The target is a WbqC-like protein family protein from Alteromonadales.

Target sequence: MILSVMQPTYLPWLGYFALIQSADKFVFLDDVKLEKSDWHIRNRIKAKNQPLMLSCHVSTPNGRSAATIENTPFVKETVWKKKHLKSIYENYNKTDYFEELFPVLSSVFEKDKLNTVAEFNIALIKALMDYIGINTPTFISSKLSNVEGVKDSRLVSLCNILDCDVYLSPIGAKDYIEEFTPGGQLVKNNIDVYYQNFEHPEYLQRNGNFESHLSVIDCLFNIGPSKANELIKCSTKKAHHYADFY

Starting nanobody, numbered sequentially along the chain like the target: QVQLQESGGGLVQPGGSLRLSCAASGLISSILDMGWFRQAPGKEREFVAMIDWQGDYTDYADSVKGRFTISRDNGKNTVYLQMDSLKPEDTAVYYCAAVGPSDMMAFGRSRFTSWGQGTQVTVSS

Backbone model:
Amino acid sequence: MILSVMQPTYLPWLGYFALIQSADKFVFLDDVKLEKSDWHIRNRIKAKNQPLMLSCHVSTPNGRSAATIENTPFVKETVWKKKHLKSIYENYNKTDYFEELFPVLSSVFEKDKLNTVAEFNIALIKALMDYIGINTPTFISSKLSNVEGVKDSRLVSLCNILDCDVYLSPIGAKDYIEEFTPGGQLVKNNIDVYYQNFEHPEYLQRNGNFESHLSVIDCLFNIGPSKANELIKCSTKKAHHYADFY
Amino acid sequence: QVQLQESGGGLVQPGGSLRLSCAASGLISSILDMGWFRQAPGKEREFVAMIDWQGDYTDYADSVKGRFTISRDNGKNTVYLQMDSLKPEDTAVYYCAAVGPSDMMAFGRSRFTSWGQGTQVTVSS
Repeated sequence: MILSVMQPTYLPWLGYFALIQSADKFVFLDDVKLEKSDWHIRNRIKAKNQPLMLSCHVSTPNGRSAATIENTPFVKETVWKKKHLKSIYENYNKTDYFEELFPVLSSVFEKDKLNTVAEFNIALIKALMDYIGINTPTFISSKLSNVEGVKDSRLVSLCNILDCDVYLSPIGAKDYIEEFTPGGQLVKNNIDVYYQNFEHPEYLQRNGNFESHLSVIDCLFNIGPSKANELIKCSTKKAHHYADFY
Repeated sequence: QVQLQESGGGLVQPGGSLRLSCAASGLISSILDMGWFRQAPGKEREFVAMIDWQGDYTDYADSVKGRFTISRDNGKNTVYLQMDSLKPEDTAVYYCAAVGPSDMMAFGRSRFTSWGQGTQVTVSS
């Protein structure tokens, strides 16, 4: 059984969904530190001439050092949500899949009960998973019992709780996992380690030259859920075993 | 690849000011964010400030808010750190860093994959 774990980010890119699709179980790691400059509250969409960054507005009522993805609320004034929907409308309303995708997004944006970064991001990711047709079982780390450890030891704890003996990591986490030894605490605890090998595809994208690494909604608006699902599969290459780097 | 070159470090008295510059060259169209980190002797490298490439979003460490200002020059591919009201605790090597698109799933310091060689800032009491 393959586990993947990732922090819930705002409207993530294609590779995020490729990671979920490649796993047997997926954990939203929401009980870790929130950084305002990170992808937890921002991502890019395509505008006429260049990518446009969308940034959520959050508060840190107990101070920045105490802020986690799970405990960080949005500011009470929700003007930023309306501005994000307006930006999405203005840049995607002429795409082939606008009429079916835009209501999915606006439905989540308009939910009054999604008051934290974790709640909002997870709701968006799950709505997009459903739209794409990705059915991987998902879990939330802050709601699991007996999760222990920090850094790669926490990943070991999650694998054990969920009965997974293979960990599939994004490549960007390799330096984090293997800081001290090949395969880190995972391999030391008999959990095999692979790294995602996702090659960002090109697809028909409106408004000039192709821009990679945008929010997945750019792909979905332009080519739709069925083609996006197929594109994710074709763009996911054989994962790298951790030992192949030594 | 992206190459980063810092300048503007030096010696300053407490309460003084310095302006650091970071010039980016190479594959600069791939840059998403630029930022500053610092490392005092015997300590871990720590976040100071970040600006997105479009210049609309900034972030600061709590220890420098209100004293430091990050900015960019659209025409020169250069990011600046204006450091005012300097304290002895600000003494460190200051590193410029950049984020590219391939790090969309890394967080914190791990997002920054391109680094300058550093410039020394010394605030002598």

All structures and binding outcomes here are computed predictions of the interface, and none has been tested by experiment.

## Mutant 1: Y57D

Y57D, in CDR2 of the binder, reduces predicted binding relative to the starting design. The tyrosine lies against target K36 and R42 and forms a hydrogen bond with the K36 backbone. Aspartate might seem a good partner for these basic residues, but the mutant has no reliably predicted binding arrangement, so its contacts are unknown. The ring's reach and broad surface may matter more here than charge. The starting design remains the running best.

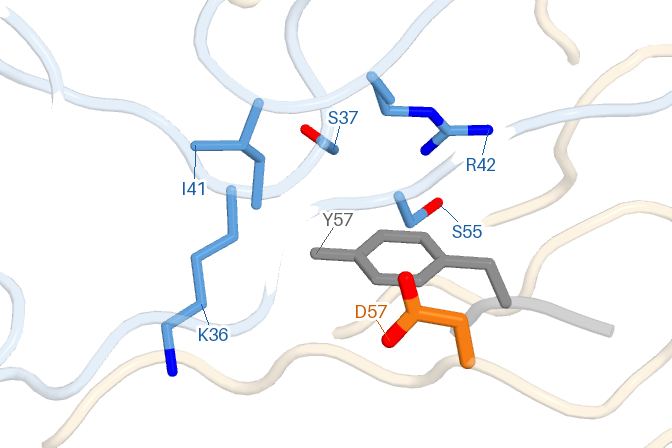
Y57D with target K36, S37, I41, R42 and S55 in blue, the old side chain in gray and the new one in orange. In every panel, a dashed line is a polar contact in that particular model; some don't hold up in repeat predictions, and the text doesn't count them.

## Mutant 2: P101K

With P101K in CDR3, predicted binding is greatly improved. The proline touches only target H213. Lysine keeps that contact and adds a salt bridge to target E211, which probably explains the gain: its long, flexible chain can lie along the histidine while carrying a positive charge to the glutamate. Elsewhere, binder Y57 gains contact with target S55, and binder D59 stops packing against target S37. This mutant becomes the running best.

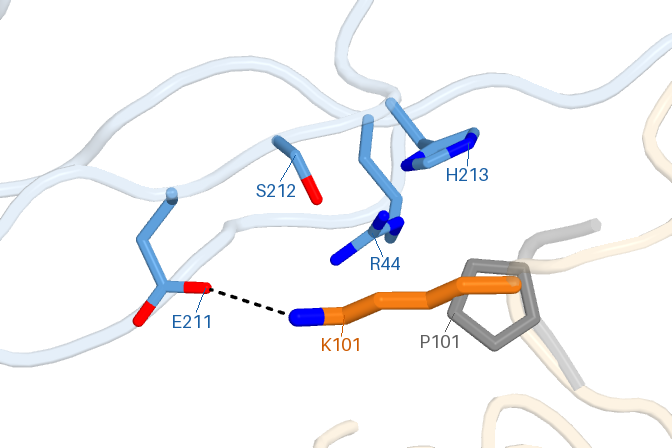
P101K with target R44, E211, S212 and H213.

## Mutant 3: M105D

M105D, also in CDR3, brings a large improvement in predicted binding. The methionine sits among target M6, W13, Y16 and P170. Aspartate gives up Y16, keeps the others and forms a hydrogen bond with W13. Although the site looks hydrophobic, it seems to reward a short side chain that can accept hydrogen bonds. The binder's framework residue F47 also meets target S37, while binder L32 and R111 lose contact with target R44 and W39, respectively. The running best is now P101K/M105D.

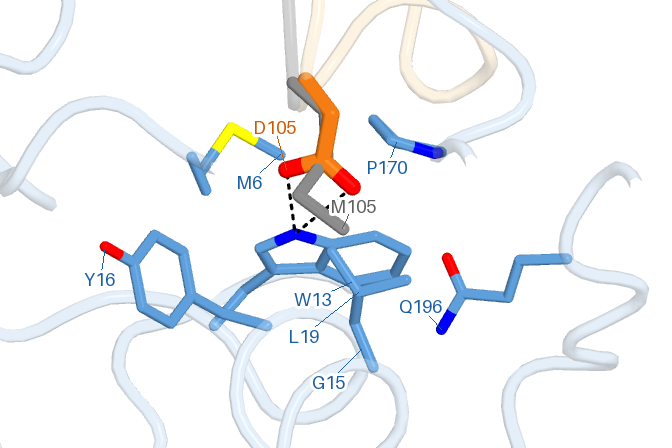
M105D with target M6, W13, Y16 and P170 among the surrounding residues.

## Mutant 4: D56S

Predicted binding is improved by D56S in CDR2. The aspartate rests against target M53 and forms a hydrogen bond with its backbone, whereas serine only grazes that residue. These local losses do not explain the gain.

A possible cause lies in CDR3, where binder D105 leaves target M6 and W13 and forms hydrogen bonds with the backbone of target I171 and G172. Backbone amides are good partners for a carboxylate, though the link to the mutation is uncertain. P101K/M105D/D56S becomes the running best.

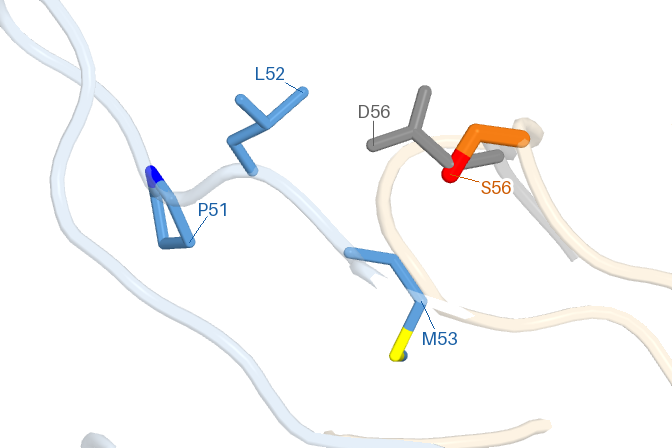
D56S with target P51, L52 and M53.

## Mutant 5: F107T

F107T leaves predicted binding essentially unchanged. This CDR3 phenylalanine nestles among target M6, Q7, T9, D38 and H40, and the small, polar threonine retains only Q7. That so much packing can go at little cost suggests that a residue can be well surrounded without being essential. The running best keeps F107.

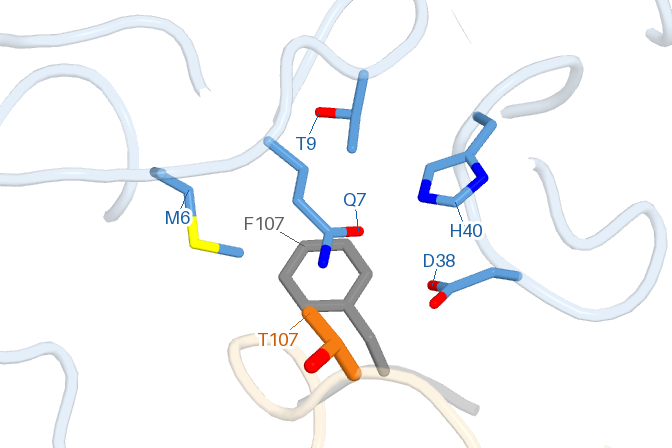
F107T with target M6, Q7, T9, D38 and H40.

## Mutant 6: Y57L

Y57L sharply reduces predicted binding. In the running best, this CDR2 tyrosine spans target K36, R42 and S55 and bonds to the K36 backbone. Leucine, which has no hydroxyl, touches only R42.

Binder D52 and D59 also lose their packing against target M53 and K36, and binder K101 loses a hydrogen bond to target S212. New contacts, including a hydrogen bond from binder Q54 to the target P51 backbone, do not compensate. Hydrophobicity alone appears insufficient at position 57, and the tyrosine stays.

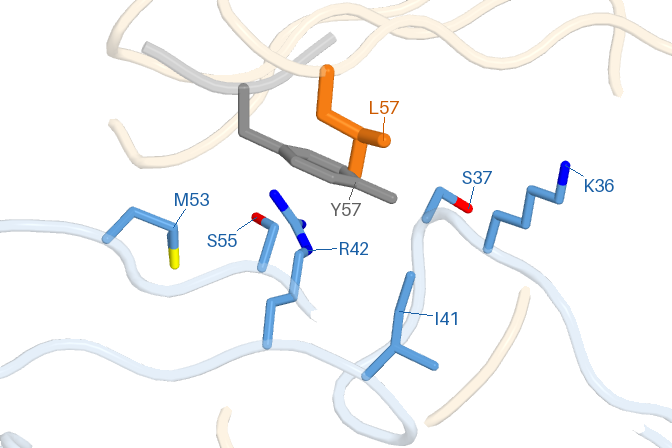
Y57L with target K36, R42 and S55 among the nearby residues.

## Mutant 7: D52E

After D52E in CDR2, predicted binding is much reduced. The aspartate fits against target M53, while glutamate only brushes M53 and R42, and a new contact between binder D62 and target R64 does not rescue it. Since the charge is the same, the extra methylene group probably spoils a close fit or disturbs the loop. The mutation is discarded.

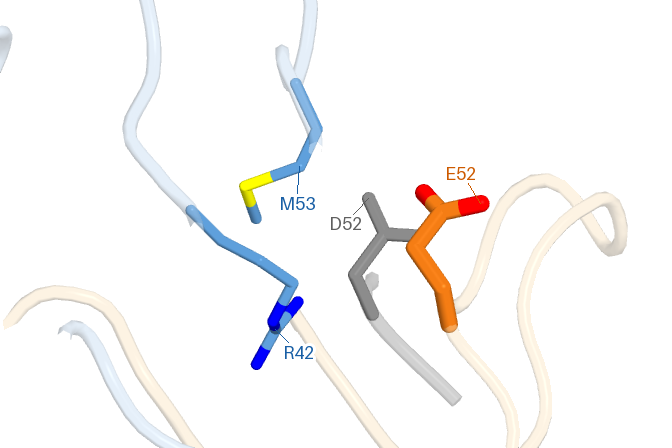
D52E with target R42 and M53.

## Mutant 8: Q54N

Shortening another CDR2 side chain with Q54N reduces predicted binding. Glutamine lies against target P51, and asparagine trades that packing for a hydrogen bond to the P51 backbone. An exposed hydrogen bond competes with water, so it may be worth less than the packing it replaces. Q54 is retained.

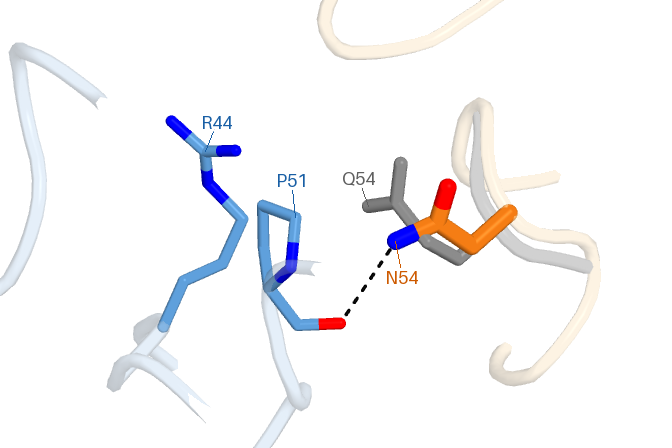
Q54N with target R44 and P51.

## Mutant 9: F112Y

F112Y in CDR3 makes no appreciable difference to predicted binding. Neither ring holds a persistent contact with the target, so the added hydroxyl has no evident partner there. The running best stands.

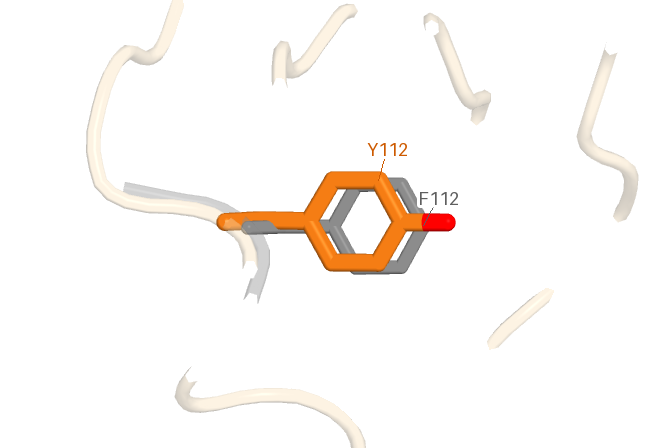
F112Y, with no target residue near enough to be drawn.

## Mutant 10: R111V

With R111V in CDR3, predicted binding is reduced. The arginine lies along target D38, forms a salt bridge with it and donates a hydrogen bond to the target S37 backbone. These interactions apparently outweigh its closeness to the positive target R42. Valine makes none of them and only skims target G172.

Binder D105 and F107 gain backbone hydrogen bonds with target G172 and Q7, but D105 loses its bond to target I171, and F107 leaves target M6 and T9. The mutation is not carried forward.

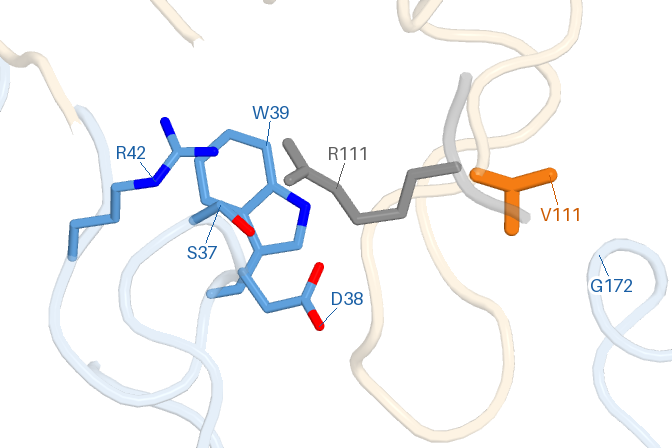
R111V with target S37, D38, W39, R42 and G172.

## Mutant 11: F107W

Predicted binding is about the same with F107W. Of the phenylalanine's partners, tryptophan keeps only target M6, and it reaches target L29, L155, A173 and Y176 instead. Binder G108 meanwhile loses its backbone hydrogen bond to target D38. The new, largely hydrophobic contacts may simply balance those given up, and the running best is not replaced.

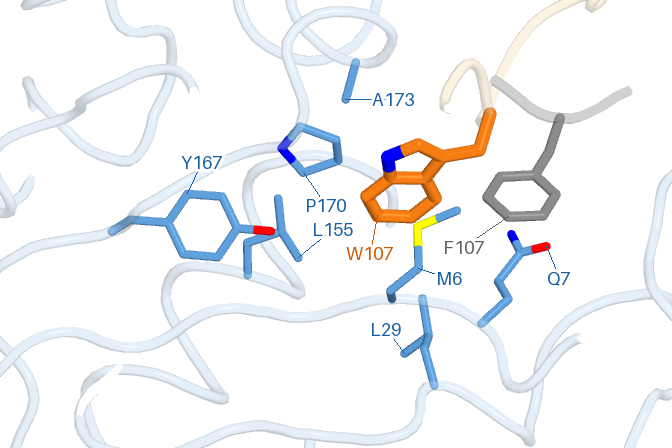
F107W with target M6, L29, L155 and A173 among the surrounding residues.

## Mutant 12: F107L

F107L leaves predicted binding virtually unchanged. Leucine preserves the contacts with target M6, Q7, T9 and D38 and misses only H40, while binder D59 regains contact with target S37. Together with threonine and tryptophan, this suggests that position 107 needs neither an aromatic ring nor a particular size. Phenylalanine stays.

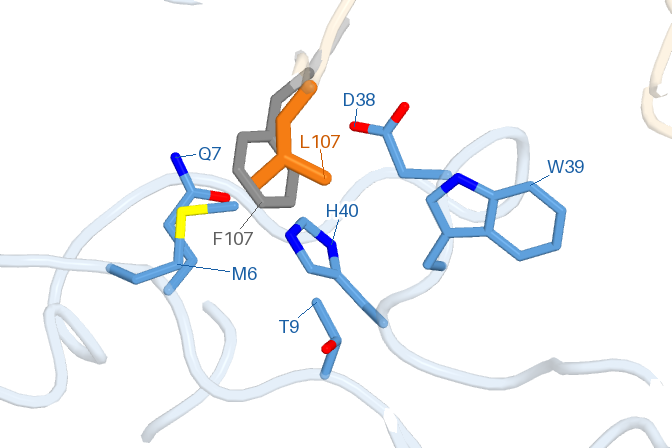
F107L with target M6, Q7, T9, D38, W39 and H40.

## Mutant 13: D52T

A large reduction in predicted binding follows D52T. Threonine loses the aspartate's contact with target M53 and makes only a glancing one with target R42. In CDR3, binder K101 loses its hydrogen bond to target S212, and binder D105 exchanges the backbone of target I171 and G172 for W13.

Both a longer acid and a branched neutral residue fare poorly at this CDR2 position. Aspartate's particular geometry may help seat the whole binder, and it is kept.

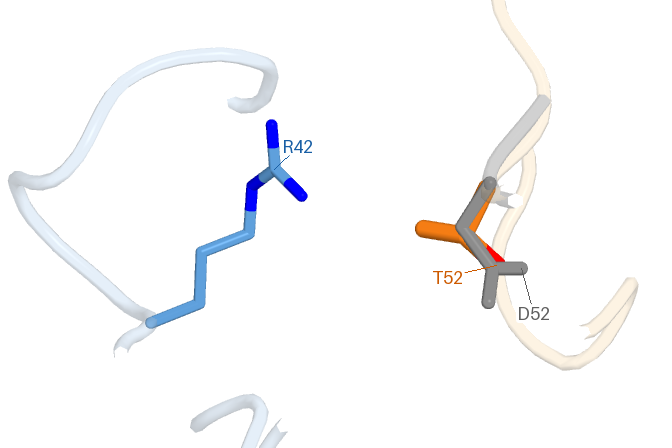
D52T with target R42, the old binder superimposed on the new pose.

## Mutant 14: M34I

M34I in CDR1 has no clear effect on predicted binding. Neither residue makes lasting contact with the target, consistent with a position that usually faces the nanobody's core. Binder K65 comes near the similarly charged target R64 without an evident penalty. The running best keeps M34.

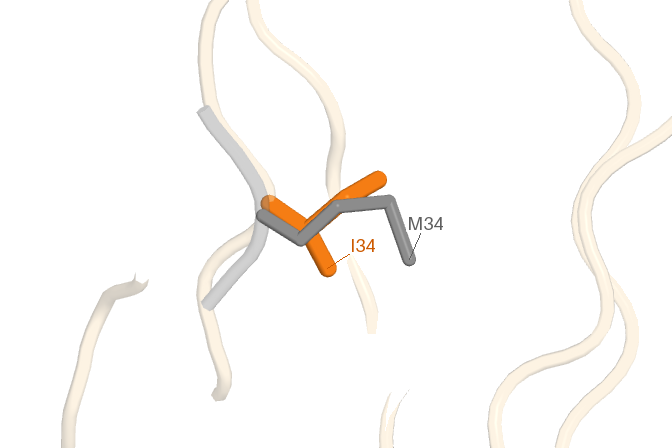
M34I, with no target residue within drawing range.

## Mutant 15: Y57R

Predicted binding is strongly reduced by Y57R. Arginine keeps the tyrosine's contact with target S55 but loses R42 and K36, including the backbone hydrogen bond. Binder D52 also parts from target M53, and binder K101 from target S212 and H213.

Repulsion from the basic target residues may contribute, but aspartate and leucine also reduce predicted binding here. The common explanation is more likely the loss of tyrosine's flat ring and hydroxyl. Y57 remains.

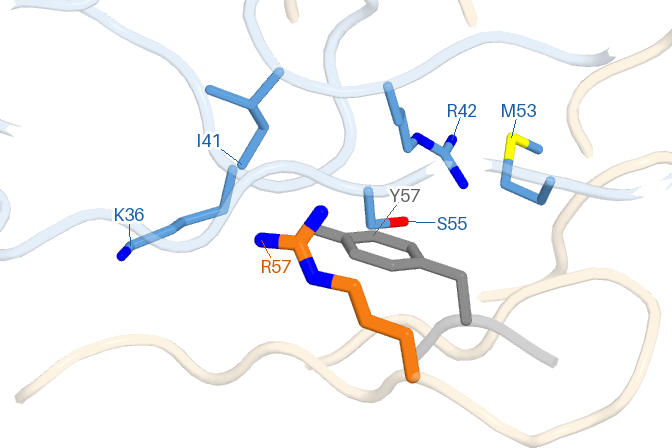
Y57R with target K36, I41, R42, M53 and S55.

## Mutant 16: R111E

Reversing a CDR3 charge with R111E reduces predicted binding. Glutamate loses the salt bridge to target D38 and the hydrogen bond to target S37, and just brushes target G172. Binder R109 moves against target Q7 and D38, but binder L32 leaves target W39, and binder D105 leaves target P170 and I171. Neutral valine has a similar outcome, so the missing arginine interactions probably matter more than the added negative charge. R111 is kept.

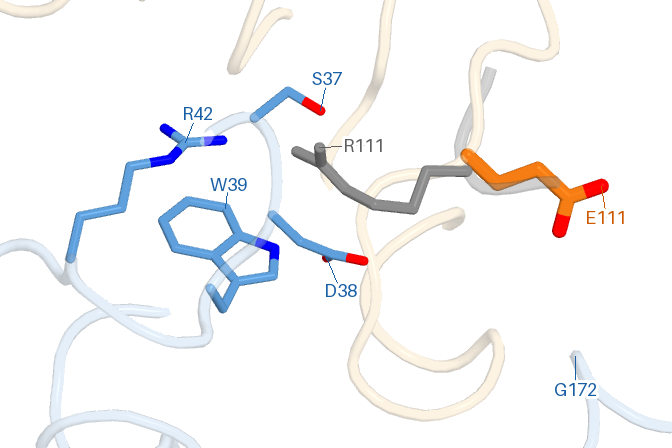
R111E with target S37, D38, W39, R42 and G172.

## Mutant 17: K101T

With K101T, predicted binding is greatly reduced. Threonine still touches target H213 but lacks the lysine's salt bridge to target E211 and hydrogen bond to target S212. The original proline also touched only H213, so both comparisons point to lysine's reach and charge as the source of its advantage. The running best keeps K101.

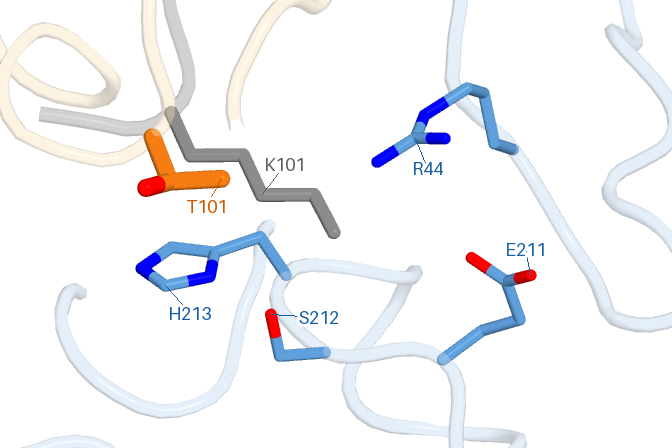
K101T with target R44, E211, S212 and H213.

## The resulting design

The best design overall is P101K/M105D/D56S. Its predicted binding is greatly improved over the start, and its interface is modelled with confidence.

Final sequence: QVQLQESGGGLVQPGGSLRLSCAASGLISSILDMGWFRQAPGKEREFVAMIDWQGSYTDYADSVKGRFTISRDNGKNTVYLQMDSLKPEDTAVYYCAAVGKSDMDAFGRSRFTSWGQGTQVTVSS

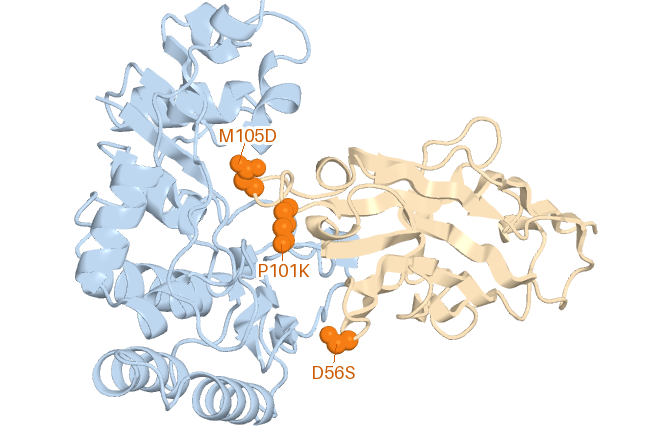
The final complex, with the target in pale blue, the binder in pale orange and the side chains that differ from the start as orange spheres.

## What the predictions favor against this target

In the binder's CDR3, the predictions favor a long, positive side chain at 101 to reach target E211 and S212, and arginine at 111 to engage target S37 and D38. At 105 they prefer aspartate to methionine, with the carboxylate finally bonded to the backbone of target I171 and G172.

In CDR2, they favor tyrosine at 57 across target K36, R42 and S55, aspartate at 52 against target M53, and glutamine at 54 against target P51. Serine is preferred to aspartate at 56, for reasons its own contacts leave unclear. The binder's D33 and D59 form salt bridges with target R42 and R64, and binder M104 rests against target W13, W39 and H213, but these positions are not varied, so their importance is untested.

Binder position 107 accepts quite different side chains despite its place in the interface, and conservative mutations at 34 and 112 change little. The mutations to avoid are those that remove the ring at 57, take the positive charge from 101 or 111, shorten 54, or reshape 52, even when its charge is preserved.